The target was a HEAT repeat domain-containing protein from a Clostridiaceae bacterium.

Target sequence: MFAVTVQKVEKWAQKKKINKLISKGLSSDNKEVRIAAISALGKCGDESAMHQLIGLLRDPDADIRCAVVEALGTMANPRSLEFVKQAMNNESDEKVREKAKWAVNQIREKIAKIEKE

Starting nanobody, numbered sequentially along the chain: EVQLVESGGGLVQAGGSLRLSCVASGISLRDAYLAWYRQPPGNERDWVATIYKRGTSYADSVKGRFTVSRDNAKNTLYLQMNSLEPEDTATYYCWDILGNIWGQGTLVTVSS

Backbone model:
């Protein structure tokens, strides 16, 4: 009955409702809602969120791919590095490729920080 | 074409064990990134375990009880489930993360 909105996604993000972000945010027909959910998942750091984002790296929509690589870079989970590097190397869209490069650098910085500790 | 087929589910008493299999075709498990997920009745799919090229990771709820492994010669992913609890009752799926391909699932029912 009620459509999922960006505001609802933002509330779920603040309350760490990961399952709702995945089941209702990522599945929305509204692209703005999907992008908001992708961004929210990047901030949570959850392993299941990372897997959902990795599964979207080959989305046919360049705007979605761009949001996904940005979310993975924000999350900076070391296990995602190989996936983001592969996406960067295979990416044909210049904007997405530049964001993927940024994301690789963020993840590498996180790895370097962990190795010093 | 990539296909994943789970098997090994069934009815087991609490405290028991099961081993699930996921046979892959159309991809080599040596190069694949696969995970186990489960869907309890009436609920959403929950992450269980992931096997990477190097290492594994597990959801907190299954750490110490479940072990993921693979046999590259048989192109098969395994989930060894020990000390099963009724809360482990679910349909278990394997998922090719990069290819975004799911198996059909295998039902595990744990009776008290």

All structures and outcomes here were computed, and none was confirmed by experiment.

## Variant 1: positions 52 and 99

The binder received phenylalanine in place of Tyr52 and asparagine in place of Gly99. In CDR2, Tyr52 had hydrogen-bonded to target Glu47 and rested against Met50, His51 and Arg79; Gly99, in CDR3, had no steady partner. The predicted effect on binding was a large reduction, so the starting design remained the parent. No reliable pose emerged, leaving the cause unclear.

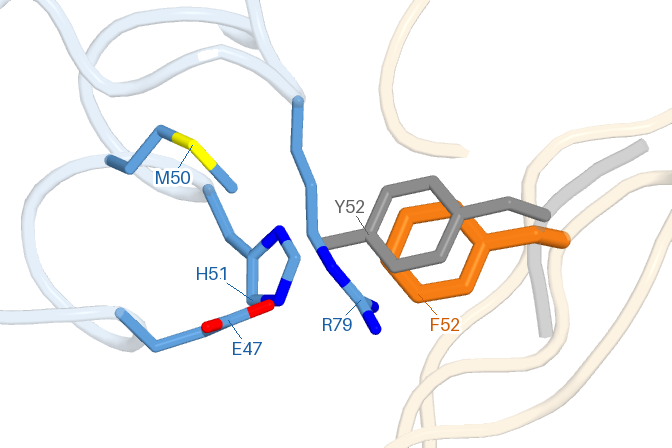
Phenylalanine (orange) in place of Tyr52 (gray), with target Glu47, Met50, His51 and Arg79 (blue). Here and below, any dashes link polar atoms that lie close in one sampled model; only those that persist from model to model count as bonds in the text.

## Variant 2: positions 97 and 99

CDR3 took valine in place of Ile97, which had touched target His51 and Ile54, and glutamate in place of the unengaged Gly99. The model suggested a more potent binder, which became the parent. Valine kept only His51, Glu99 grazed target Arg58, and binder Tyr37 gained a hydrogen bond to target Gln52. Charge attraction may have helped, though neither mutation was tested alone.

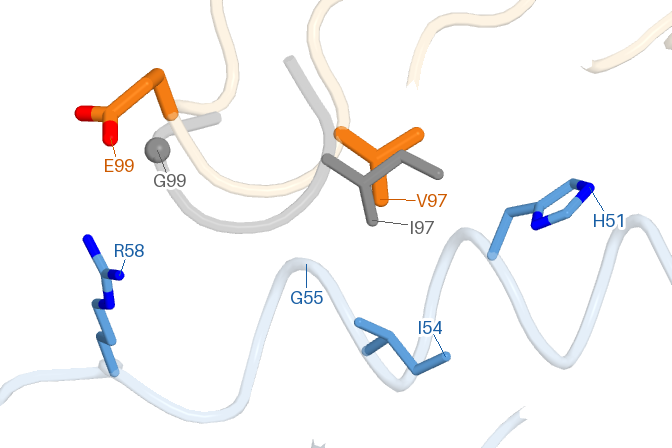
Valine in place of Ile97 and glutamate in place of Gly99, with target His51, Ile54 and Arg58.

## Variant 3: position 50

Valine went in place of CDR2's Thr50, a hydrogen-bonding partner of target His51. The prediction was a probable impairment. Valine still touched His51, but that bond vanished, as did others to target Ser48 and Glu47. Since the two side chains are similar in shape, the hydroxyl likely mattered.

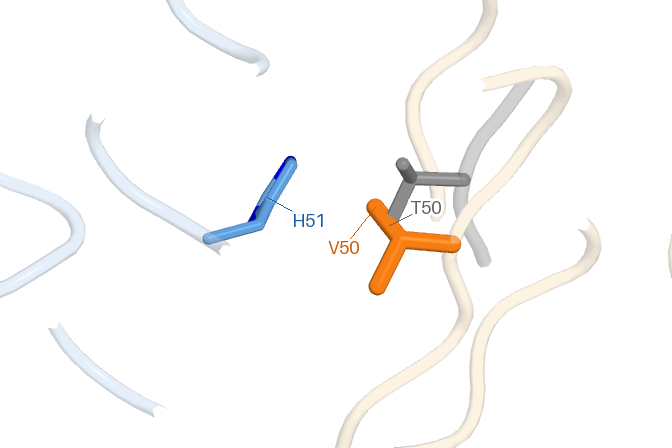
Valine in place of Thr50, with target His51.

## Variant 4: position 57

Next came alanine in place of CDR2's Ser57, which had hydrogen-bonded to target Glu47. In silico, affinity fell. Alanine still met Glu47 but could not bond to it, suggesting that this spot preferred a polar group.

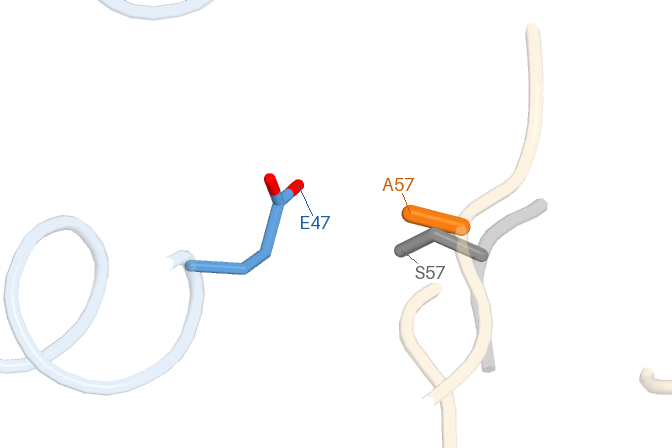
Alanine in place of Ser57, with target Glu47.

## Variant 5: positions 52 and 97

This variant had histidine in place of Tyr52 and serine in place of Val97. Both old residues had touched target His51, and the tyrosine also Glu47 and Arg79. The pair greatly impaired predicted binding. The nanobody docked differently, with His52 holding no stable contact and Ser97 just brushing target His51, Gln52 and Gly55. Smaller, more polar side chains perhaps could not sustain the old pose.

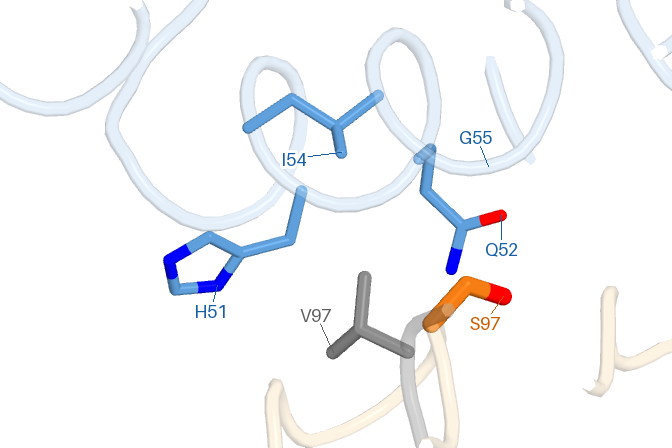
Serine in place of Val97, with target His51, Gln52, Ile54 and Gly55.

## Variant 6: positions 95 and 98

CDR3 received serine in place of Trp95, which had covered target His51 and Gln52, and tyrosine in place of Leu98, which had met target Phe83. The computed effect was a steep reduction in binding. The model could not place the binder reliably. Losing tryptophan's broad ring was a plausible cause, but the tyrosine may have contributed.

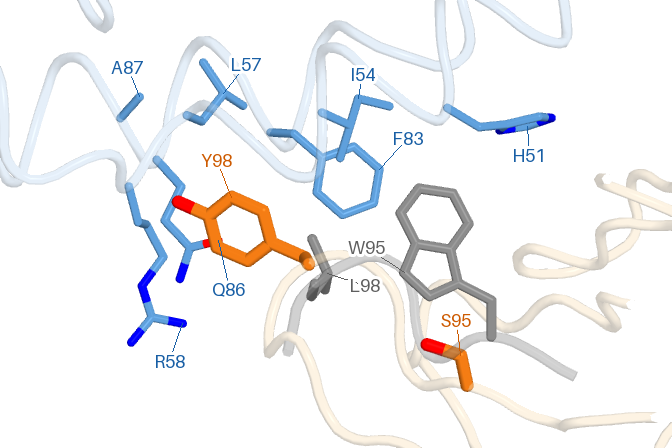
Serine in place of Trp95 and tyrosine in place of Leu98, with target His51, Ile54 and Phe83.

## Variant 7: positions 50 and 95

Asparagine in place of Thr50 and glutamine in place of Trp95 changed two neighbors of target His51. The binder was predicted to be far less potent, and its pose was uncertain. Flexible amides may have been poor substitutes for a compact hydroxyl and an aromatic ring.

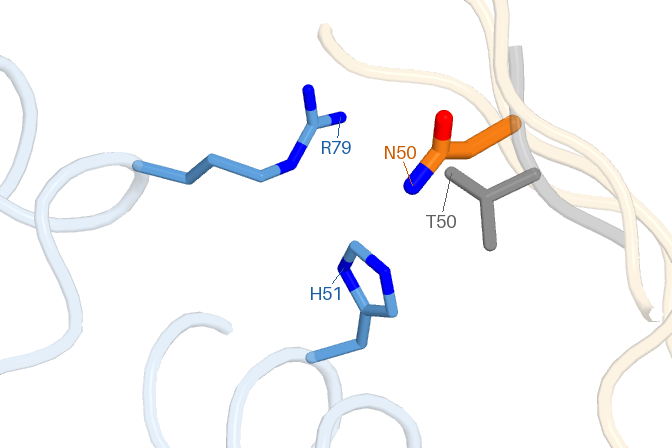
Asparagine in place of Thr50, with target His51 and Arg79.

## Variant 8: positions 33 and 99

Serine went in place of Tyr33 and tryptophan in place of Glu99. The CDR1 tyrosine had bonded to target His51 and leaned on Ile54 and Phe83; the glutamate had grazed target Arg58. The computed verdict was a severe impairment. No dependable complex formed, possibly reflecting lost packing at 33, added bulk at 99, or both.

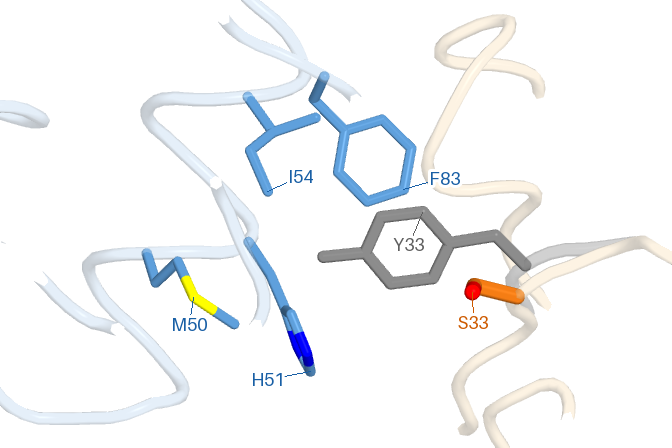
Serine in place of Tyr33, with target His51, Ile54 and Phe83.

## Variant 9: positions 57 and 98

Methionine in place of Ser57 and tyrosine in place of Leu98 altered the partners of target Glu47 and Phe83, respectively. In silico, affinity dropped sharply. Both replacements were larger and may have crowded the interface, but there was no trustworthy pose to check.

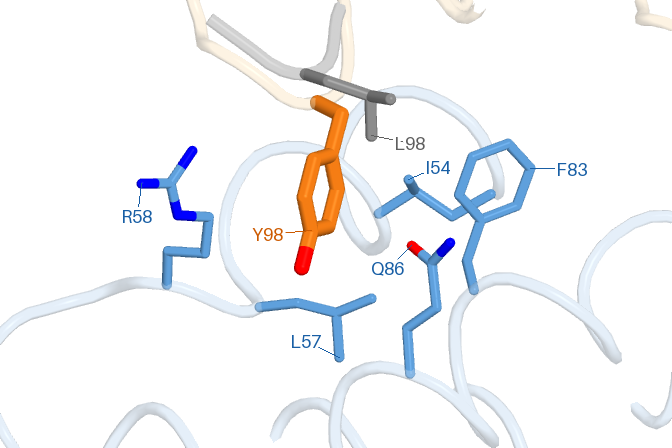
Tyrosine in place of Leu98, with target Ile54, Arg58 and Phe83.

## Variant 10: positions 33 and 97

The binder took phenylalanine in place of Tyr33 and isoleucine in place of Val97. Both old residues had contacted target His51, the tyrosine through a hydrogen bond as well as packing. Modelled binding improved, and this became the parent. Phe33 kept the ring contacts with target His51, Ile54 and Phe83, while Ile97 regained Ile54. Binder Tyr37 and Tyr52 now bonded to His51, perhaps making the lost hydroxyl dispensable.

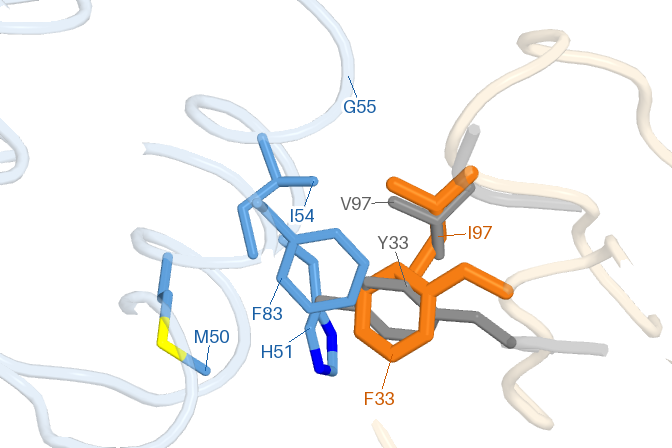
Phenylalanine in place of Tyr33 and isoleucine in place of Val97, with target His51, Ile54 and Phe83.

## Variant 11: positions 33 and 52

Arginine went in place of Phe33 and tryptophan in place of Tyr52. Phe33 had lain against target His51, Ile54 and Phe83, and Tyr52 had bonded to target Glu47 and His51. The predicted effect was a large loss of binding, with no convincing pose. A charge on a mostly nonpolar patch, or the larger ring, could have been responsible.

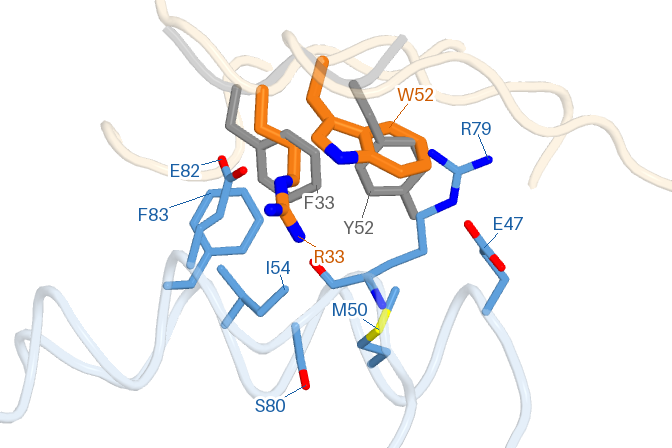
Arginine in place of Phe33 and tryptophan in place of Tyr52, overlaid on the parent's pose with target Glu47, Ile54, Arg79 and Phe83.

## Variant 12: positions 33 and 52 again

The same neighbors of target His51 changed, with tyrosine in place of Phe33 and tryptophan in place of Tyr52. The model suggested a far less potent binder. Tyr33 bonded to His51, but Trp52 touched only target Arg79, and binder Tyr37 lost its bonds to target Ser48 and His51. Earlier parents had tolerated Tyr33, making tryptophan the likelier main cause.

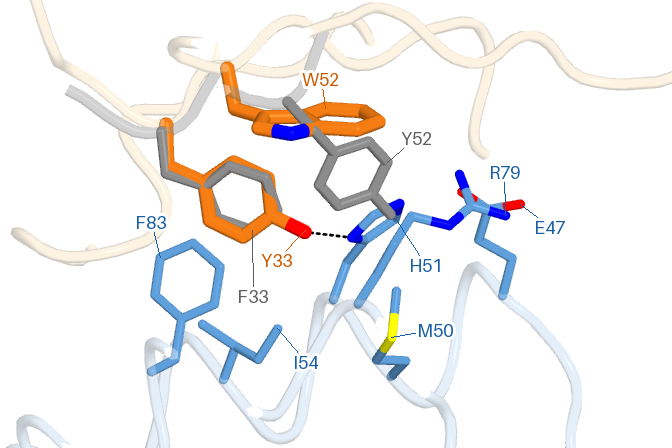
Tyrosine in place of Phe33 and tryptophan in place of Tyr52, with target Glu47, His51, Arg79 and Phe83.

## Variant 13: positions 52 and 53

CDR2 received phenylalanine in place of Tyr52, the partner of target Glu47 and His51, and asparagine in place of Lys53, which had touched target Glu82. The prediction was a probable impairment. Phe52 shifted onto target Glu82 and Phe83, while Asn53 scarcely reached Glu82. Losing either the hydroxyl or the positive charge could explain it.

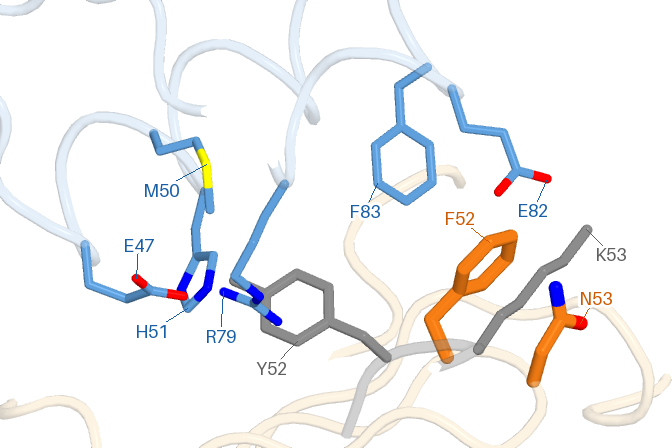
Phenylalanine in place of Tyr52 and asparagine in place of Lys53, with target Glu47, His51, Glu82 and Phe83.

## Variant 14: position 55

Aspartate went in place of CDR2's Gly55, which had lightly touched target Arg79. In silico, affinity rose, giving a new parent. Asp55 itself made no steady contact. Binder Thr50 switched its hydrogen bond from target His51 to Arg79, and binder Tyr52 traded target Glu47 for Glu82. The benefit therefore seemed indirect, perhaps through a reshaped loop.

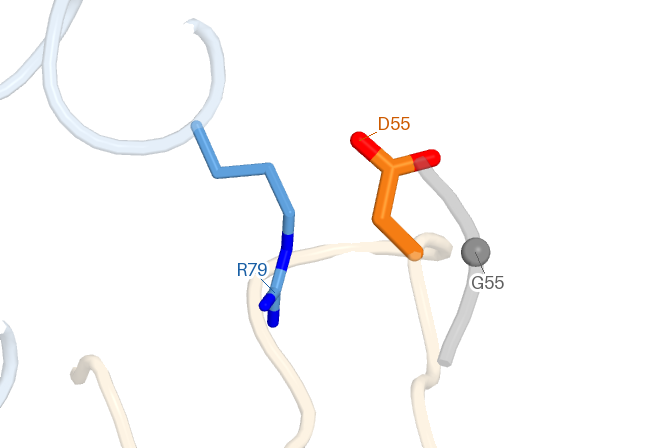
Aspartate in place of Gly55, with target Arg79.

## Variant 15: positions 97 and 98

Serine in place of Ile97 and isoleucine in place of Leu98 changed the CDR3 stretch facing target His51, Ile54 and Phe83. Together they severely impaired predicted binding, and no reliable pose remained. As in variant 5, serine may have offered too little nonpolar surface, though it was never tested alone.

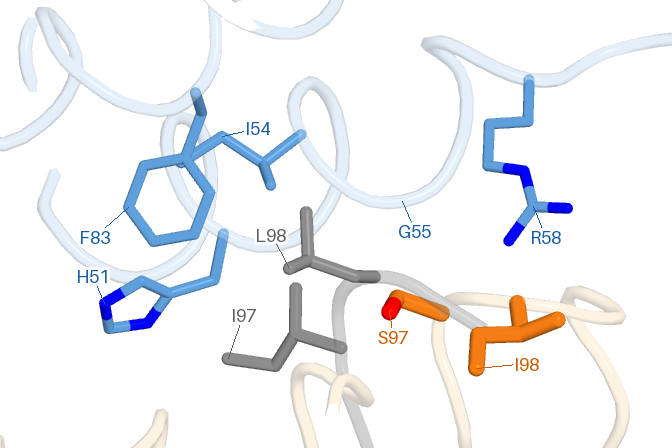
Serine in place of Ile97 and isoleucine in place of Leu98, with target His51, Ile54 and Phe83.

## Variant 16: positions 50 and 57

Serine went in place of Thr50 and arginine in place of Ser57; both old residues had hydrogen-bonded to target Arg79. The predicted effect was roughly neutral, and the parent stayed. Ser50 bonded to target Glu47. Arg57 put a like charge beside Arg79, possibly offset by a new salt bridge from binder Asp55 to that same residue.

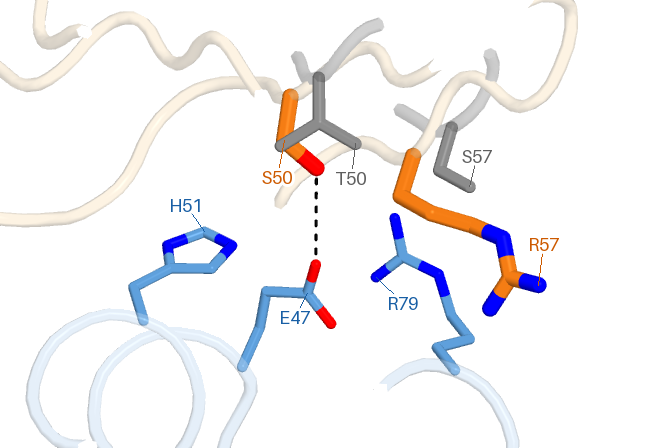
Serine in place of Thr50 and arginine in place of Ser57, with target Glu47, His51 and Arg79.

## Variant 17: positions 33 and 98

This variant had glutamine in place of Phe33 and tyrosine in place of Leu98, changing two residues that had met target Phe83. It was predicted to be far less potent. Gln33 kept Phe83 but lost target His51 and Ile54, while Tyr98 spread across target Ile54, Leu57, Arg58, Phe83 and Gln86. That wider footprint apparently could not replace the ring at 33, or was itself disruptive.

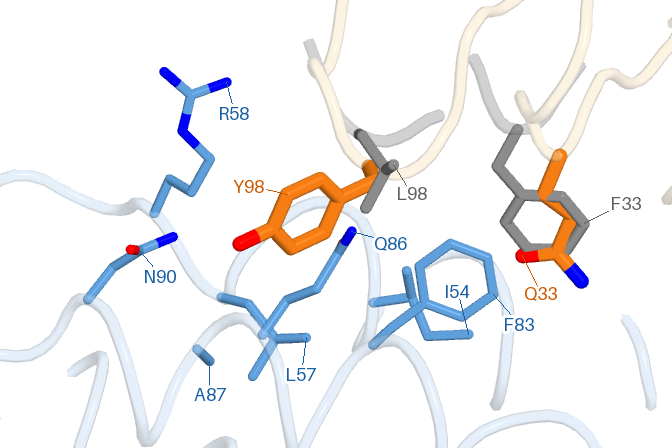
Glutamine in place of Phe33 and tyrosine in place of Leu98, with target Ile54, Arg58, Phe83 and Gln86.

## The resulting design

Variant 14 was the best overall, with predicted binding far better than the start. It carried phenylalanine in place of Tyr33, aspartate in place of Gly55 and glutamate in place of Gly99.

Final sequence: EVQLVESGGGLVQAGGSLRLSCVASGISLRDAFLAWYRQPPGNERDWVATIYKRDTSYADSVKGRFTVSRDNAKNTLYLQMNSLEPEDTATYYCWDILENIWGQGTLVTVSS

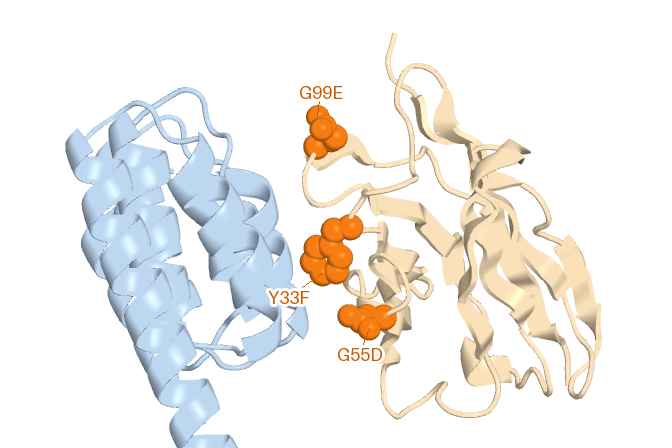
The final complex, with the target pale blue, the binder pale orange and the mutated side chains as orange spheres.

## What this target wanted

The predictions favored aromatic and aliphatic cover over target His51, Ile54 and Phe83, supplied by binder Phe33, Trp95, Ile97 and Leu98, with framework Tyr37 and Trp47 also meeting His51. In CDR2 they favored a small hydroxyl-bearing residue at 50, tyrosine at 52, aspartate at 55 and a polar residue at 57. Complementary charges completed the final model, pairing binder Lys53 with target Glu82 and binder Glu99 with target Arg58.

The clearest things to avoid were valine at 50 and alanine at 57, each of which lowered predicted binding alone. Variants that removed the ring at 33 or 95, replaced Tyr52, or put serine at 97 or tyrosine at 98 also fared worse, though always alongside a second mutation.